The target was a bacterial cupin domain-containing protein, possibly a single domain of a longer chain. Its binding site consisted mostly of loops rich in histidine and proline, and the binder was a nanobody of 126 residues.

Target sequence: MSASIFTHLDDNHPGPWNPHPAFTGVSLKATLCGADTNNAFSAHLVRIDPGCVIGMHTHETQCELHEVAEGSGQCVLAGEVLDYAPGVSAVMPVGAAHEVRAGKNGLKILAKFVPPLV

Starting nanobody: EVQLVESGGGLVQPGGSLRLSCAASGRTFGLIAMAWFRQAPGQEREFVAGIVISLNMTLYADSVRGRFTNSRDNSKNTLYLQMNSLRAEDTAVYYCAASDDPSRTEIEDAELYNYWGQGTLVTVSS

Backbone model:
């Protein structure tokens, strides 16, 4: 088994948190790239500070899976509001506009992209 | 230095479609964001759509969401804007812009962008 099969996909994953290039109070940590998954997907940990928002956006060529790990908040997808809490998973279809809002305790999401971002 | 060249503008009837292209050349590997802005006569330049390159993440102005699609060809360093369901109020000069400044997070703000193309005119008229 290669080392890439066994990794932490949480705060213990090595490497820095980087600020999101477009949204204040949002930080990203890449955990798996396409090379780690035989070009099947990439994985990223997303941390949204209390009350902060990943504003309405799309990924025109990737499907995205959100898996909520910590905190609470909401996702707006296709005009519907989805409550986010630990254990919630949601699929953002290719090209579907969505927005993610963190509640008072913030929000941490493991995001996966198919095909991979990186 | 990055150079941006827009193309694809023209005259189209309301409800029609156009596809704009922005070819980037030079030191493009350092770019973090690219965007389209537009300016109608007598108006301020306004954000249309932008992309965070590393995340393939696109933001749209509310006025164009659902009608315009922003995409990027990784192999050609080219940003595309597919404009559908065009309206008279979409008439403007459309500018491509790019940024290599990782310390800025306001992708909708024209002051983020330090590279600009010459613009391409889109006229929507019956």
């Amino acid at each position: 088994m290669s080392a890439s099969i066994f990794t932490h996909l949480d705060d213990n994953h090595p490497g820095p948190w980087n600020p999101h290039p477009a949204f204040t109070g949002v930080s990203l940590k890449a955990t798996l790239c396409g090379a780690d998954t035989n070009n099947a997907f990439s994985a990223h940990l997303v941390r949204i500070d209390p009350g902060c928002v990943i504003g309405m956006h799309t990924h025109e060529t990737q499907c995205e899976l959100h898996e909520v790990a910590e905190g609470s908040g909401q996702c707006v997808l296709a005009g519907e509001v989805l409550d986010y809490a630990p254990g919630v998973s949601a699929v953002m279809p290719v090209g579907a506009a969505h927005e993610v809002r963190a509640g008072k305790n913030g929000l941490k999401i493991l995001a996966k992209f198919v095909p991979p971002l990186v | 230095e990055v150079q941006l060249v827009e193309s694809g503008g023209g005259l189209v009837q309301p409800g029609g479609s156009l596809r704009l292209s922005c070819a980037a050349s030079g030191r493009t590997f350092g770019l973090i964001a690219m965007a389209w802005f537009r300016q109608a006569p007598g108006q301020e330049r306004e954000f249309v759509a932008g992309i965070v390159i590393s995340l393939n993440m696109t933001l749209y102005a509310d006025s164009v969401r659902g009608r315009f699609t922003n995409s990027r060809d990784n192999s050609k360093n080219t940003l595309y804007l597919q404009m559908n369901s065009l309206r008279a109020e979409d008439t403007a000069v459309y500018y491509c812009a790019a940024s290599d400044d990782p310390s800025r997070t306001e992708i909708e703000d024209a002051e983020l962008y330090n590279y600009w193309g010459q613009g391409t005119l889109v006229t929507v008229s019956s």

No binding was measured here, and every structure and outcome was computed. Numbering runs sequentially along each chain, without an antibody scheme.

At the outset, the nanobody's CDR2 lay against the target's His20 to Phe23 and His57 to Gln62, while CDR3 touched Pro21 and Ala22. Each round mutated the reference, meaning the best design so far, and was compared with it.

Round 1 changed serine 54 to threonine and leucine 59 to phenylalanine, both in CDR2. The serine had grazed the target's Leu117 and Val118, and the leucine had packed against Phe23 and His57. Predicted binding worsened, and the starting design remained the reference. Thr54 stayed peripheral and Phe59 kept the leucine's partners, so the contacts did not explain the loss.

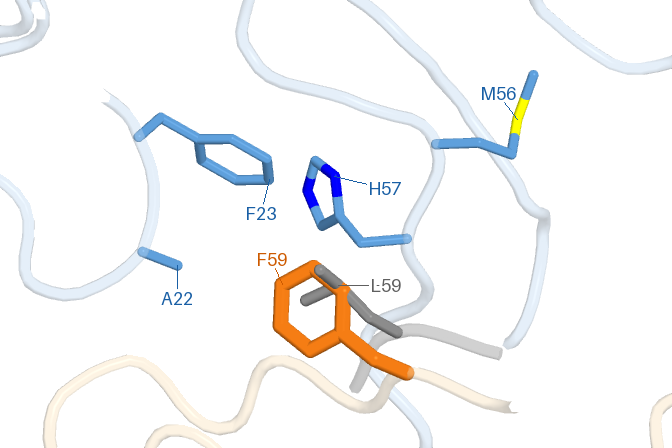
Leucine 59 to phenylalanine near the target's Phe23 and His57, with the old side chain gray, the new one orange and target residues blue. Only one of the repeated predictions is pictured each time, with dashes for its possible hydrogen bonds; only those that persist from model to model count as bonds in the text.

Round 2 changed arginine 104 to methionine and glutamate 106 to aspartate in CDR3, where both had only brushed the target's Pro21. The modelled hold on the target tightened greatly, and this design became the reference. Met104 made only light contact, but Asp106 formed a main-chain hydrogen bond with Pro21. The binder's Ile32 gained packing on that proline, and its Thr105 reached Pro19 and the Phe23 backbone, although Leu55 left Pro21 and Tyr60 lost its bond to Glu60. Together, the mutations probably let CDR3 settle closer to the target loop.

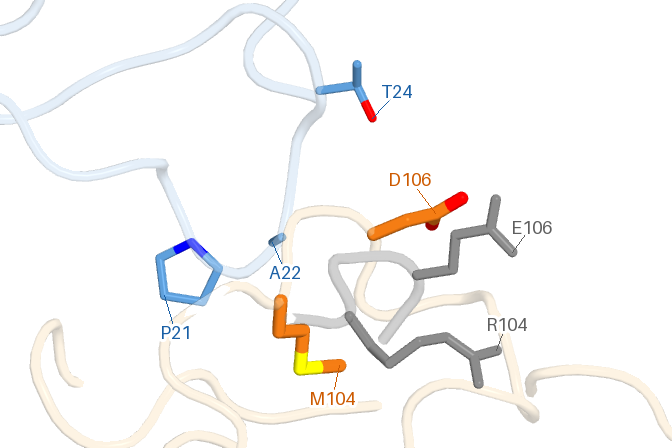
Arginine 104 to methionine and glutamate 106 to aspartate beside the target's Pro21, Ala22 and Thr24.

Round 3 changed valine 52 to leucine in CDR2 and threonine 105 to serine in CDR3. The valine had rested on the target's Pro21, while the threonine had packed on Pro19 and hydrogen-bonded to Phe23 and Thr24. The mutant was predicted to bind far less avidly and was dropped. Leu52 still met Pro21, but Ser105 lost the threonine's bonds and the binder's Ile107 let go of Ala22. Either the smaller serine or the longer leucine may have unseated CDR3.

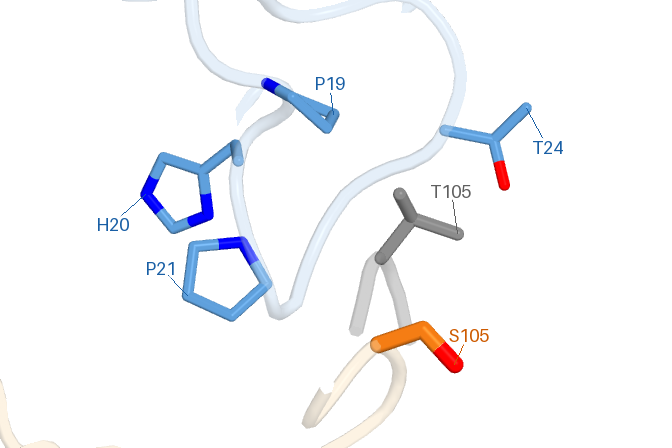
Threonine 105 to serine near the target's Pro19, Pro21 and Thr24.

Round 4 changed asparagine 56 to serine in CDR2, along with aspartate 109 to proline and alanine 110 to proline in CDR3. Only the asparagine had made steady contact, hydrogen-bonding to the target's Thr61 and Gln62. The complex was expected to form about as readily, so the reference stayed. Ser56 bonded to the His59 backbone instead, the prolines made no lasting contact, and some CDR3 bonds shifted. The asparagine's side-chain bonds thus seemed dispensable in this combination.

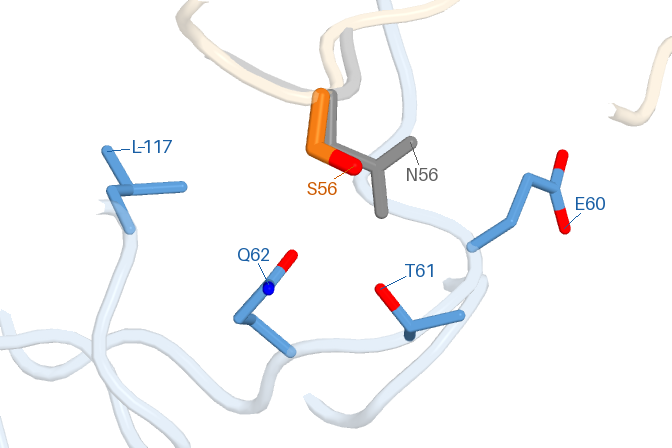
Asparagine 56 to serine near the target's Glu60, Thr61 and Gln62.

Round 5 paired methionine 104 to lysine with threonine 105 to serine. The methionine had skimmed the target's His20 and Pro21, and the threonine had engaged Pro19, Phe23 and Thr24. Computed binding worsened sharply, and neither mutation was kept. Lys104 hardly reached Pro21, while Ser105 moved to Pro21 and Ala22, suggesting that CDR3 had slipped along the target loop.

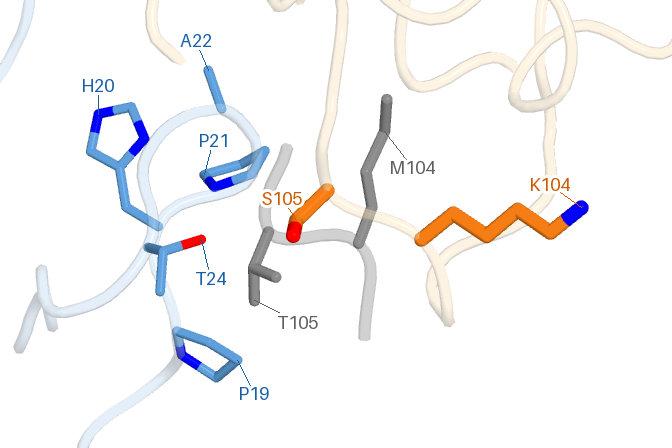
Threonine 105 to serine and methionine 104 to lysine along the target's Pro19 to Ala22 and Thr24.

Round 6 combined threonine 58 to isoleucine in CDR2 with methionine 104 to lysine. The threonine had paired its backbone with that of the target's own Thr58, and the methionine had lain lightly against His20 and Pro21. The predicted grip loosened greatly, leaving the reference in place. Ile58 kept the pairing and added packing on Glu60, but the binder's Thr105 lost Pro19 and Thr24. Lys104 had now appeared in two large losses, hinting that a positive charge, like the original arginine's, suited this spot poorly.

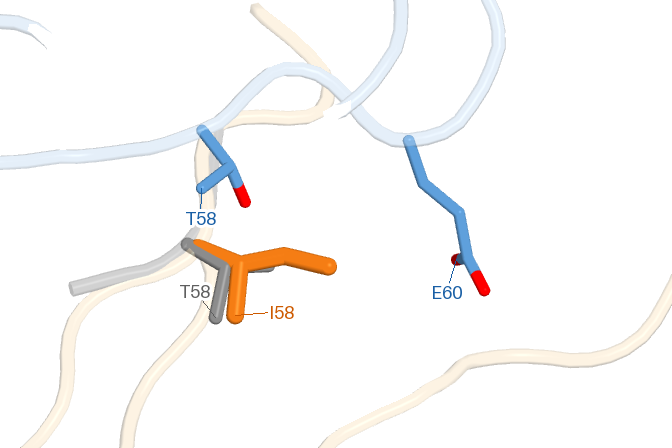
Threonine 58 to isoleucine beside the target's Thr58 and Glu60.

Round 7 changed serine 54 to glutamine and threonine 105 to asparagine. The serine had barely reached the target's Leu117, whereas the threonine had contacted Pro19, Phe23 and Thr24. This mutant was expected to bind more avidly and became the reference. Gln54 remained at the margin, and Asn105 kept the bonds to Thr24 without the other contacts. Asparagine may favor a backbone shape suited to this loop, but the contacts alone did not account for the gain.

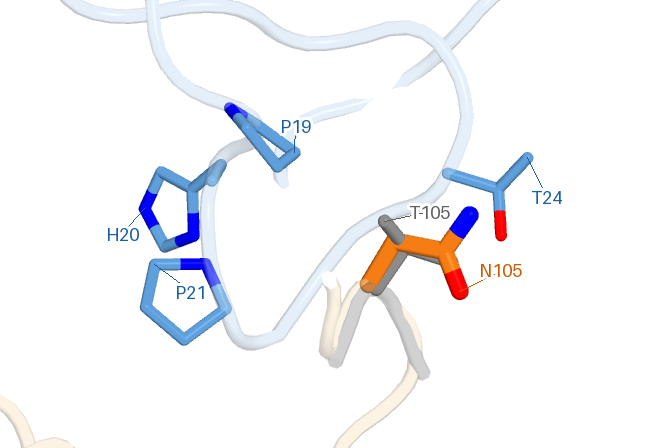
Threonine 105 to asparagine near the target's Pro19, Pro21 and Thr24.

Round 8 changed valine 52 to isoleucine, asparagine 105 to valine and isoleucine 107 to tryptophan. The old residues had, respectively, packed on the target's Pro21, bonded to Thr24, and both packed on and bonded to Ala22. The modelled complex formed far less readily, and the mutations were discarded. Ile52 and Trp107 each covered Pro21 and Ala22, with the tryptophan also bonding to the Pro21 backbone. However, Val105 lost Thr24, and the binder's Ile32, Met104 and Asp106 lost their contacts with Pro21. The added bulk may have displaced CDR3.

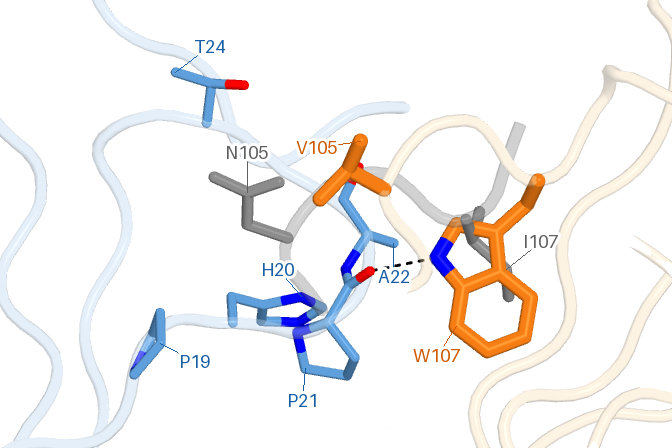
Asparagine 105 to valine and isoleucine 107 to tryptophan around the target's Pro21, Ala22 and Thr24.

Round 9 changed leucine 55 to isoleucine and leucine 59 to isoleucine in CDR2. The first had packed on the target's His20 and Leu28, the second on Phe23 and His57. Predicted binding fell steeply, and both leucines stayed. Ile55 traded Leu28 for Leu117, and Ile59 lost His57. Isoleucine is as large as leucine but branches nearer the backbone, so shape was the likely problem.

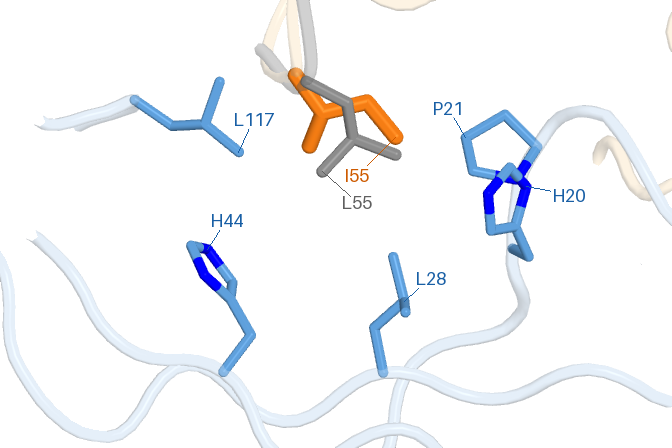
Leucine 55 to isoleucine among the target's His20, Leu28, His44 and Leu117.

Round 10 changed asparagine 105 to isoleucine and aspartate 106 to isoleucine, replacing residues whose backbones had bonded to the target's Thr24 and Pro21. The computed hold became much looser, and the reference was retained. Ile105 bonded to Phe23 instead, Ile106 made only glancing contact, and the binder's Ile107 lost its bond to Ala22. Even main-chain bonds depend on side chains, and these bulky ones probably distorted the loop.

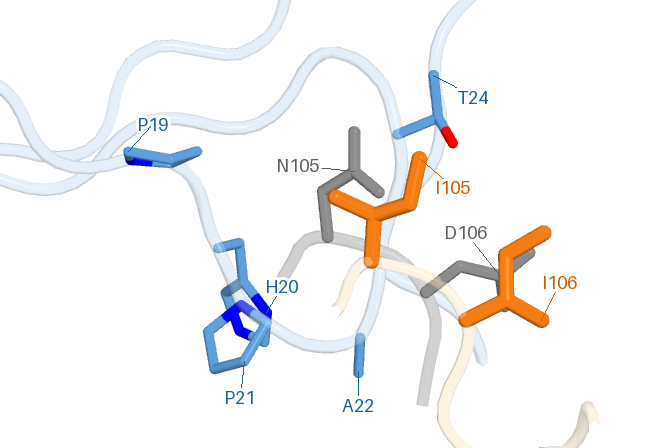
Asparagine 105 to isoleucine and aspartate 106 to isoleucine near the target's Pro21, Ala22 and Thr24.

Round 11 changed threonine 58 to arginine and aspartate 106 to serine. Both had made main-chain bonds, to the target's Thr58 and Pro21 respectively. The mutant was predicted to bind about as well as the reference and did not replace it. Both bonds survived, and Arg58 added packing on Glu60. Position 106 apparently did not need a negative charge, at least in this pairing.

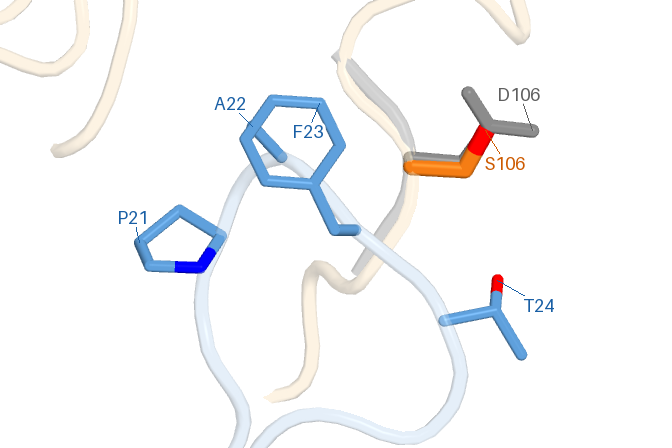
Aspartate 106 to serine beside the target's Pro21 to Thr24.

Round 12 changed valine 52 to methionine and leucine 59 to glycine, at positions that had packed on the target's Pro21 and on Phe23 and His57. The complex was expected to form far less readily, so neither mutation went forward. No reliable binding arrangement emerged, leaving the new contacts unknown. Glycine plausibly left a gap over Phe23, though the longer methionine could also have interfered.

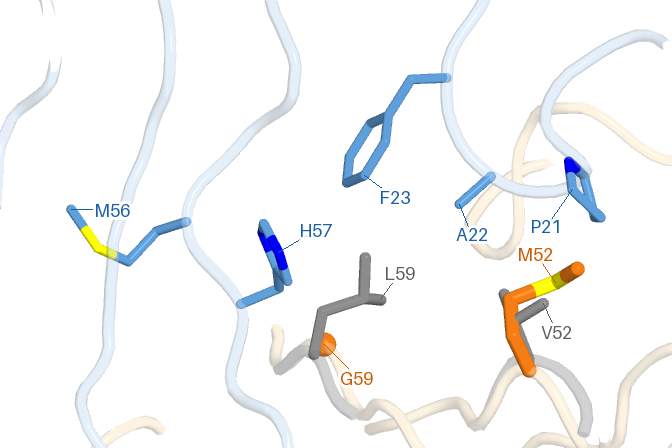
Valine 52 to methionine and leucine 59 to glycine, laid onto the earlier design's pose near the target's Pro21, Phe23 and His57.

Round 13 changed methionine 57 to aspartate in CDR2, plus asparagine 105 to aspartate and isoleucine 107 to proline in CDR3. The methionine had nestled among the target's His20, Phe23, His57 and His59, while the other two had held Thr24 and Ala22. Modelled binding worsened greatly, and the design was set aside. Asp57 hydrogen-bonded to His20 and His59 but lost Phe23. Asp105 shifted to Pro21, and Pro107, lacking an amide hydrogen, no longer bonded to Ala22. The new polar bonds probably could not repay both burying a charge and disturbing CDR3.

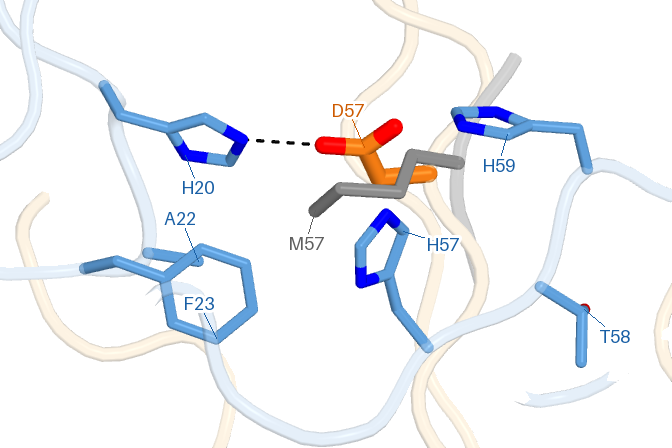
Methionine 57 to aspartate among the target's His20, Phe23, His57 and His59.

Round 14 changed leucine 55 to methionine, where the leucine had touched the target's His20 and Leu28, and leucine 59 to phenylalanine, over Phe23 and His57. The predicted hold slackened greatly, and the reference stood. Met55 reached Phe113 and Leu117 but left His20, while Phe59 kept the same partners. Elsewhere, the binder's Arg65 lost Met56, Met104 lost Pro21, and Asn105 lost its main-chain pairing with Thr24. The new side chains may have shifted the whole binder.

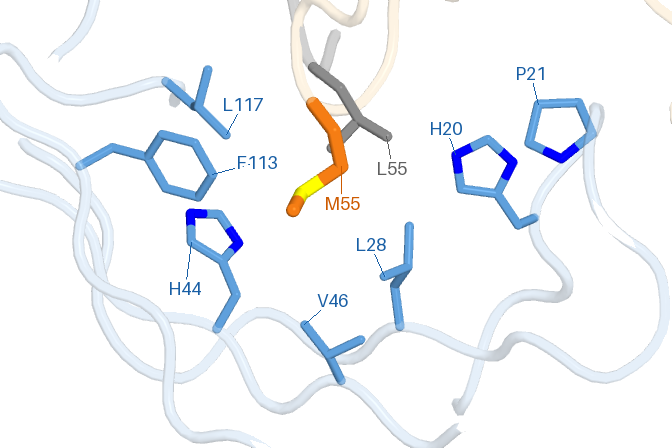
Leucine 55 to methionine among the target's His20, Leu28, Phe113 and Leu117.

Round 15 changed leucine 55 to alanine and proline 102 to leucine. The leucine had packed on the target's His20 and Leu28, while the CDR3 proline had just grazed Pro19. The mutant was computed to bind far less avidly and was rejected. It could not be placed on the target with confidence. Alanine likely left the leucine's niche empty, and losing the proline may have made CDR3 more flexible.

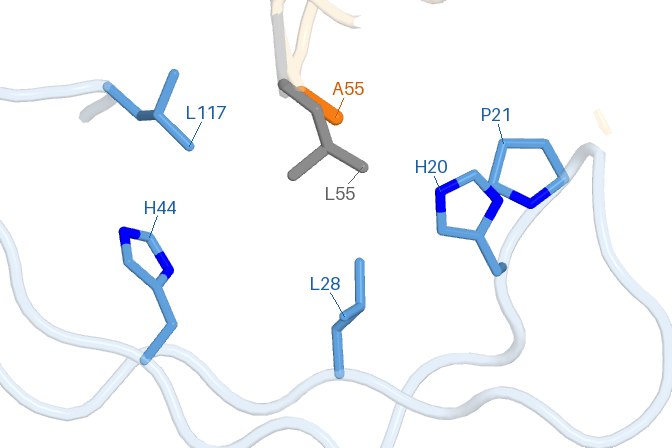
Leucine 55 to alanine near the target's His20, Leu28 and His44.

Round 16 changed methionine 57 to leucine, leucine 59 to methionine and, in CDR3, leucine 112 to aspartate. The first two had shared the target's Phe23 and His57, with the methionine also touching His20 and His59, while the third had made no steady contact. The complex was predicted to form more readily, making this the new reference. Leu57 kept all its predecessor's partners except His20, Met59 packed on Phe23, and Asp112 stayed clear of the target. The binder's Asn105 gained a main-chain bond to Phe23 and packing on Thr24. The exchanged hydrophobic pair may have seated both loops better, though no single mutation could be credited.

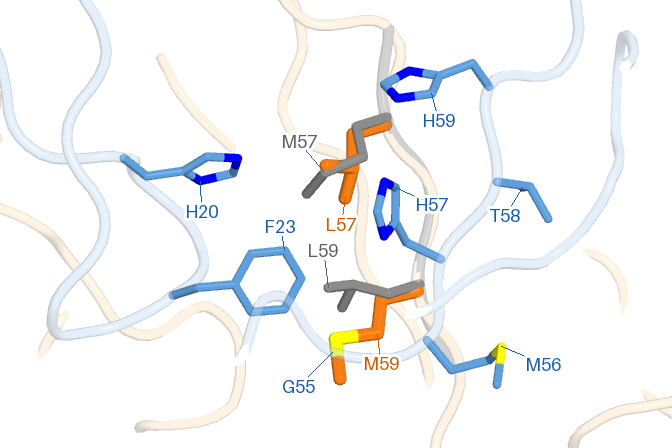
Methionine 57 to leucine and leucine 59 to methionine near the target's His20, Phe23, His57 and His59.

Round 17 changed asparagine 56 to leucine, leucine 57 to methionine and aspartate 106 to asparagine. These had respectively bonded to the target's His59, Thr61 and Gln62, packed on Phe23, His57 and His59, and bonded to Pro21. Predicted binding declined, and the reference was kept. Leu56 gave up Thr61 and Gln62 for packing on Leu117, Met57 regained His20, and Asn106 kept its bond. Since serine had been tolerated at 56, lost bonds alone seemed an unlikely cause. A nonpolar group at that polar edge, or the return to methionine, may have mattered more.

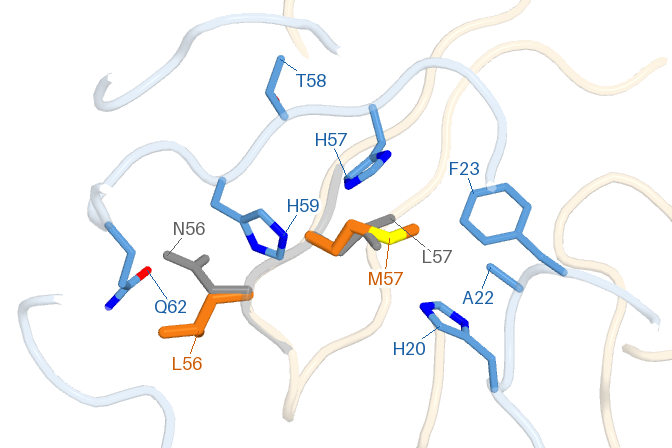
Leucine 57 to methionine and asparagine 56 to leucine near the target's Phe23, His57, His59 and Gln62.

Round 18 changed methionine 104 to asparagine, asparagine 105 to serine and isoleucine 107 to leucine, in the stretch that had gripped the target's Pro21 to Thr24. The modelled hold weakened greatly, and none was adopted. Asn104 lost its packing on Pro21, Ser105 kept a bond to Thr24 but not the main-chain pairing, and Leu107 packed on Ala22 without bonding to it. The binder's Asp106 also lost its bond to Pro21, suggesting that the loops no longer lined up.

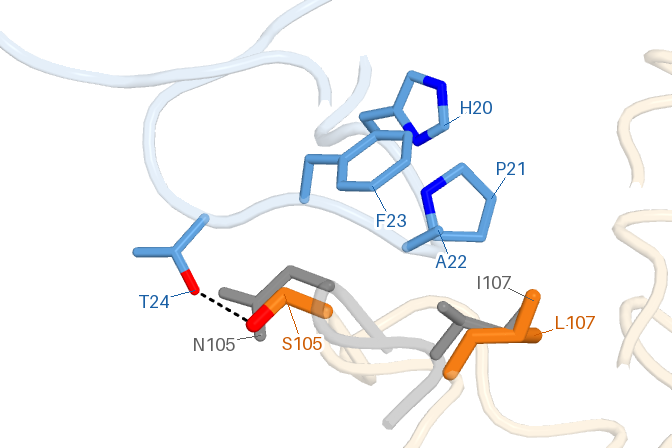
Asparagine 105 to serine and isoleucine 107 to leucine along the target's His20 to Thr24.

The best design was therefore that of round 16, predicted to bind far better than the start and with a confidently modelled interface. It carried Met104 and Asp106 from round 2, Gln54 and Asn105 from round 7, and Leu57, Met59 and Asp112 from round 16.

Final nanobody: EVQLVESGGGLVQPGGSLRLSCAASGRTFGLIAMAWFRQAPGQEREFVAGIVIQLNLTMYADSVRGRFTNSRDNSKNTLYLQMNSLRAEDTAVYYCAASDDPSMNDIEDAEDYNYWGQGTLVTVSS

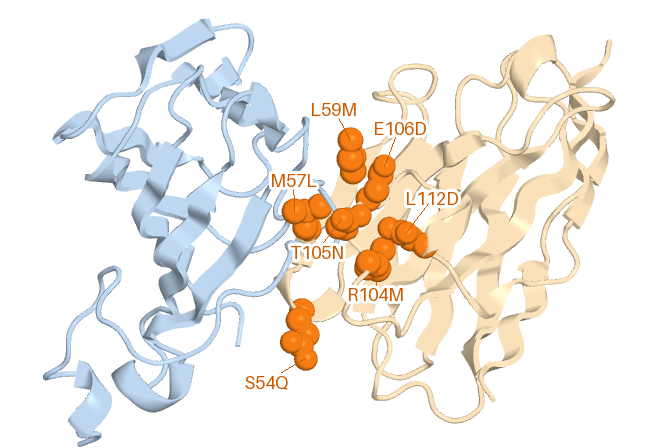
The whole final complex, with the target pale blue, the binder pale orange and side chains that differ from the start as orange spheres.

For this target, the predictions favored a CDR3 aligned with the backbone from Pro21 to Thr24. That meant methionine at binder position 104, asparagine at 105, a small polar residue such as aspartate or serine at 106, and isoleucine at 107, with the binder's Ile32 and Val52 also covering Pro21. In CDR2, they favored leucine at 55 against the target's His20 and Leu28, leucine at 57 and methionine at 59 over Phe23, a small polar residue at 56, and backbone pairing at 58.

Mutations always came in groups, so the warnings apply to combinations. Predicted binding suffered in designs with lysine at 104, serine, aspartate, valine or isoleucine at 105, a charge at 57, phenylalanine or glycine at 59, or any tested replacement at 52, 55 or 107. Above all, the predictions favored keeping the backbone bonds between CDR3 and the target over adding side-chain contacts at their expense.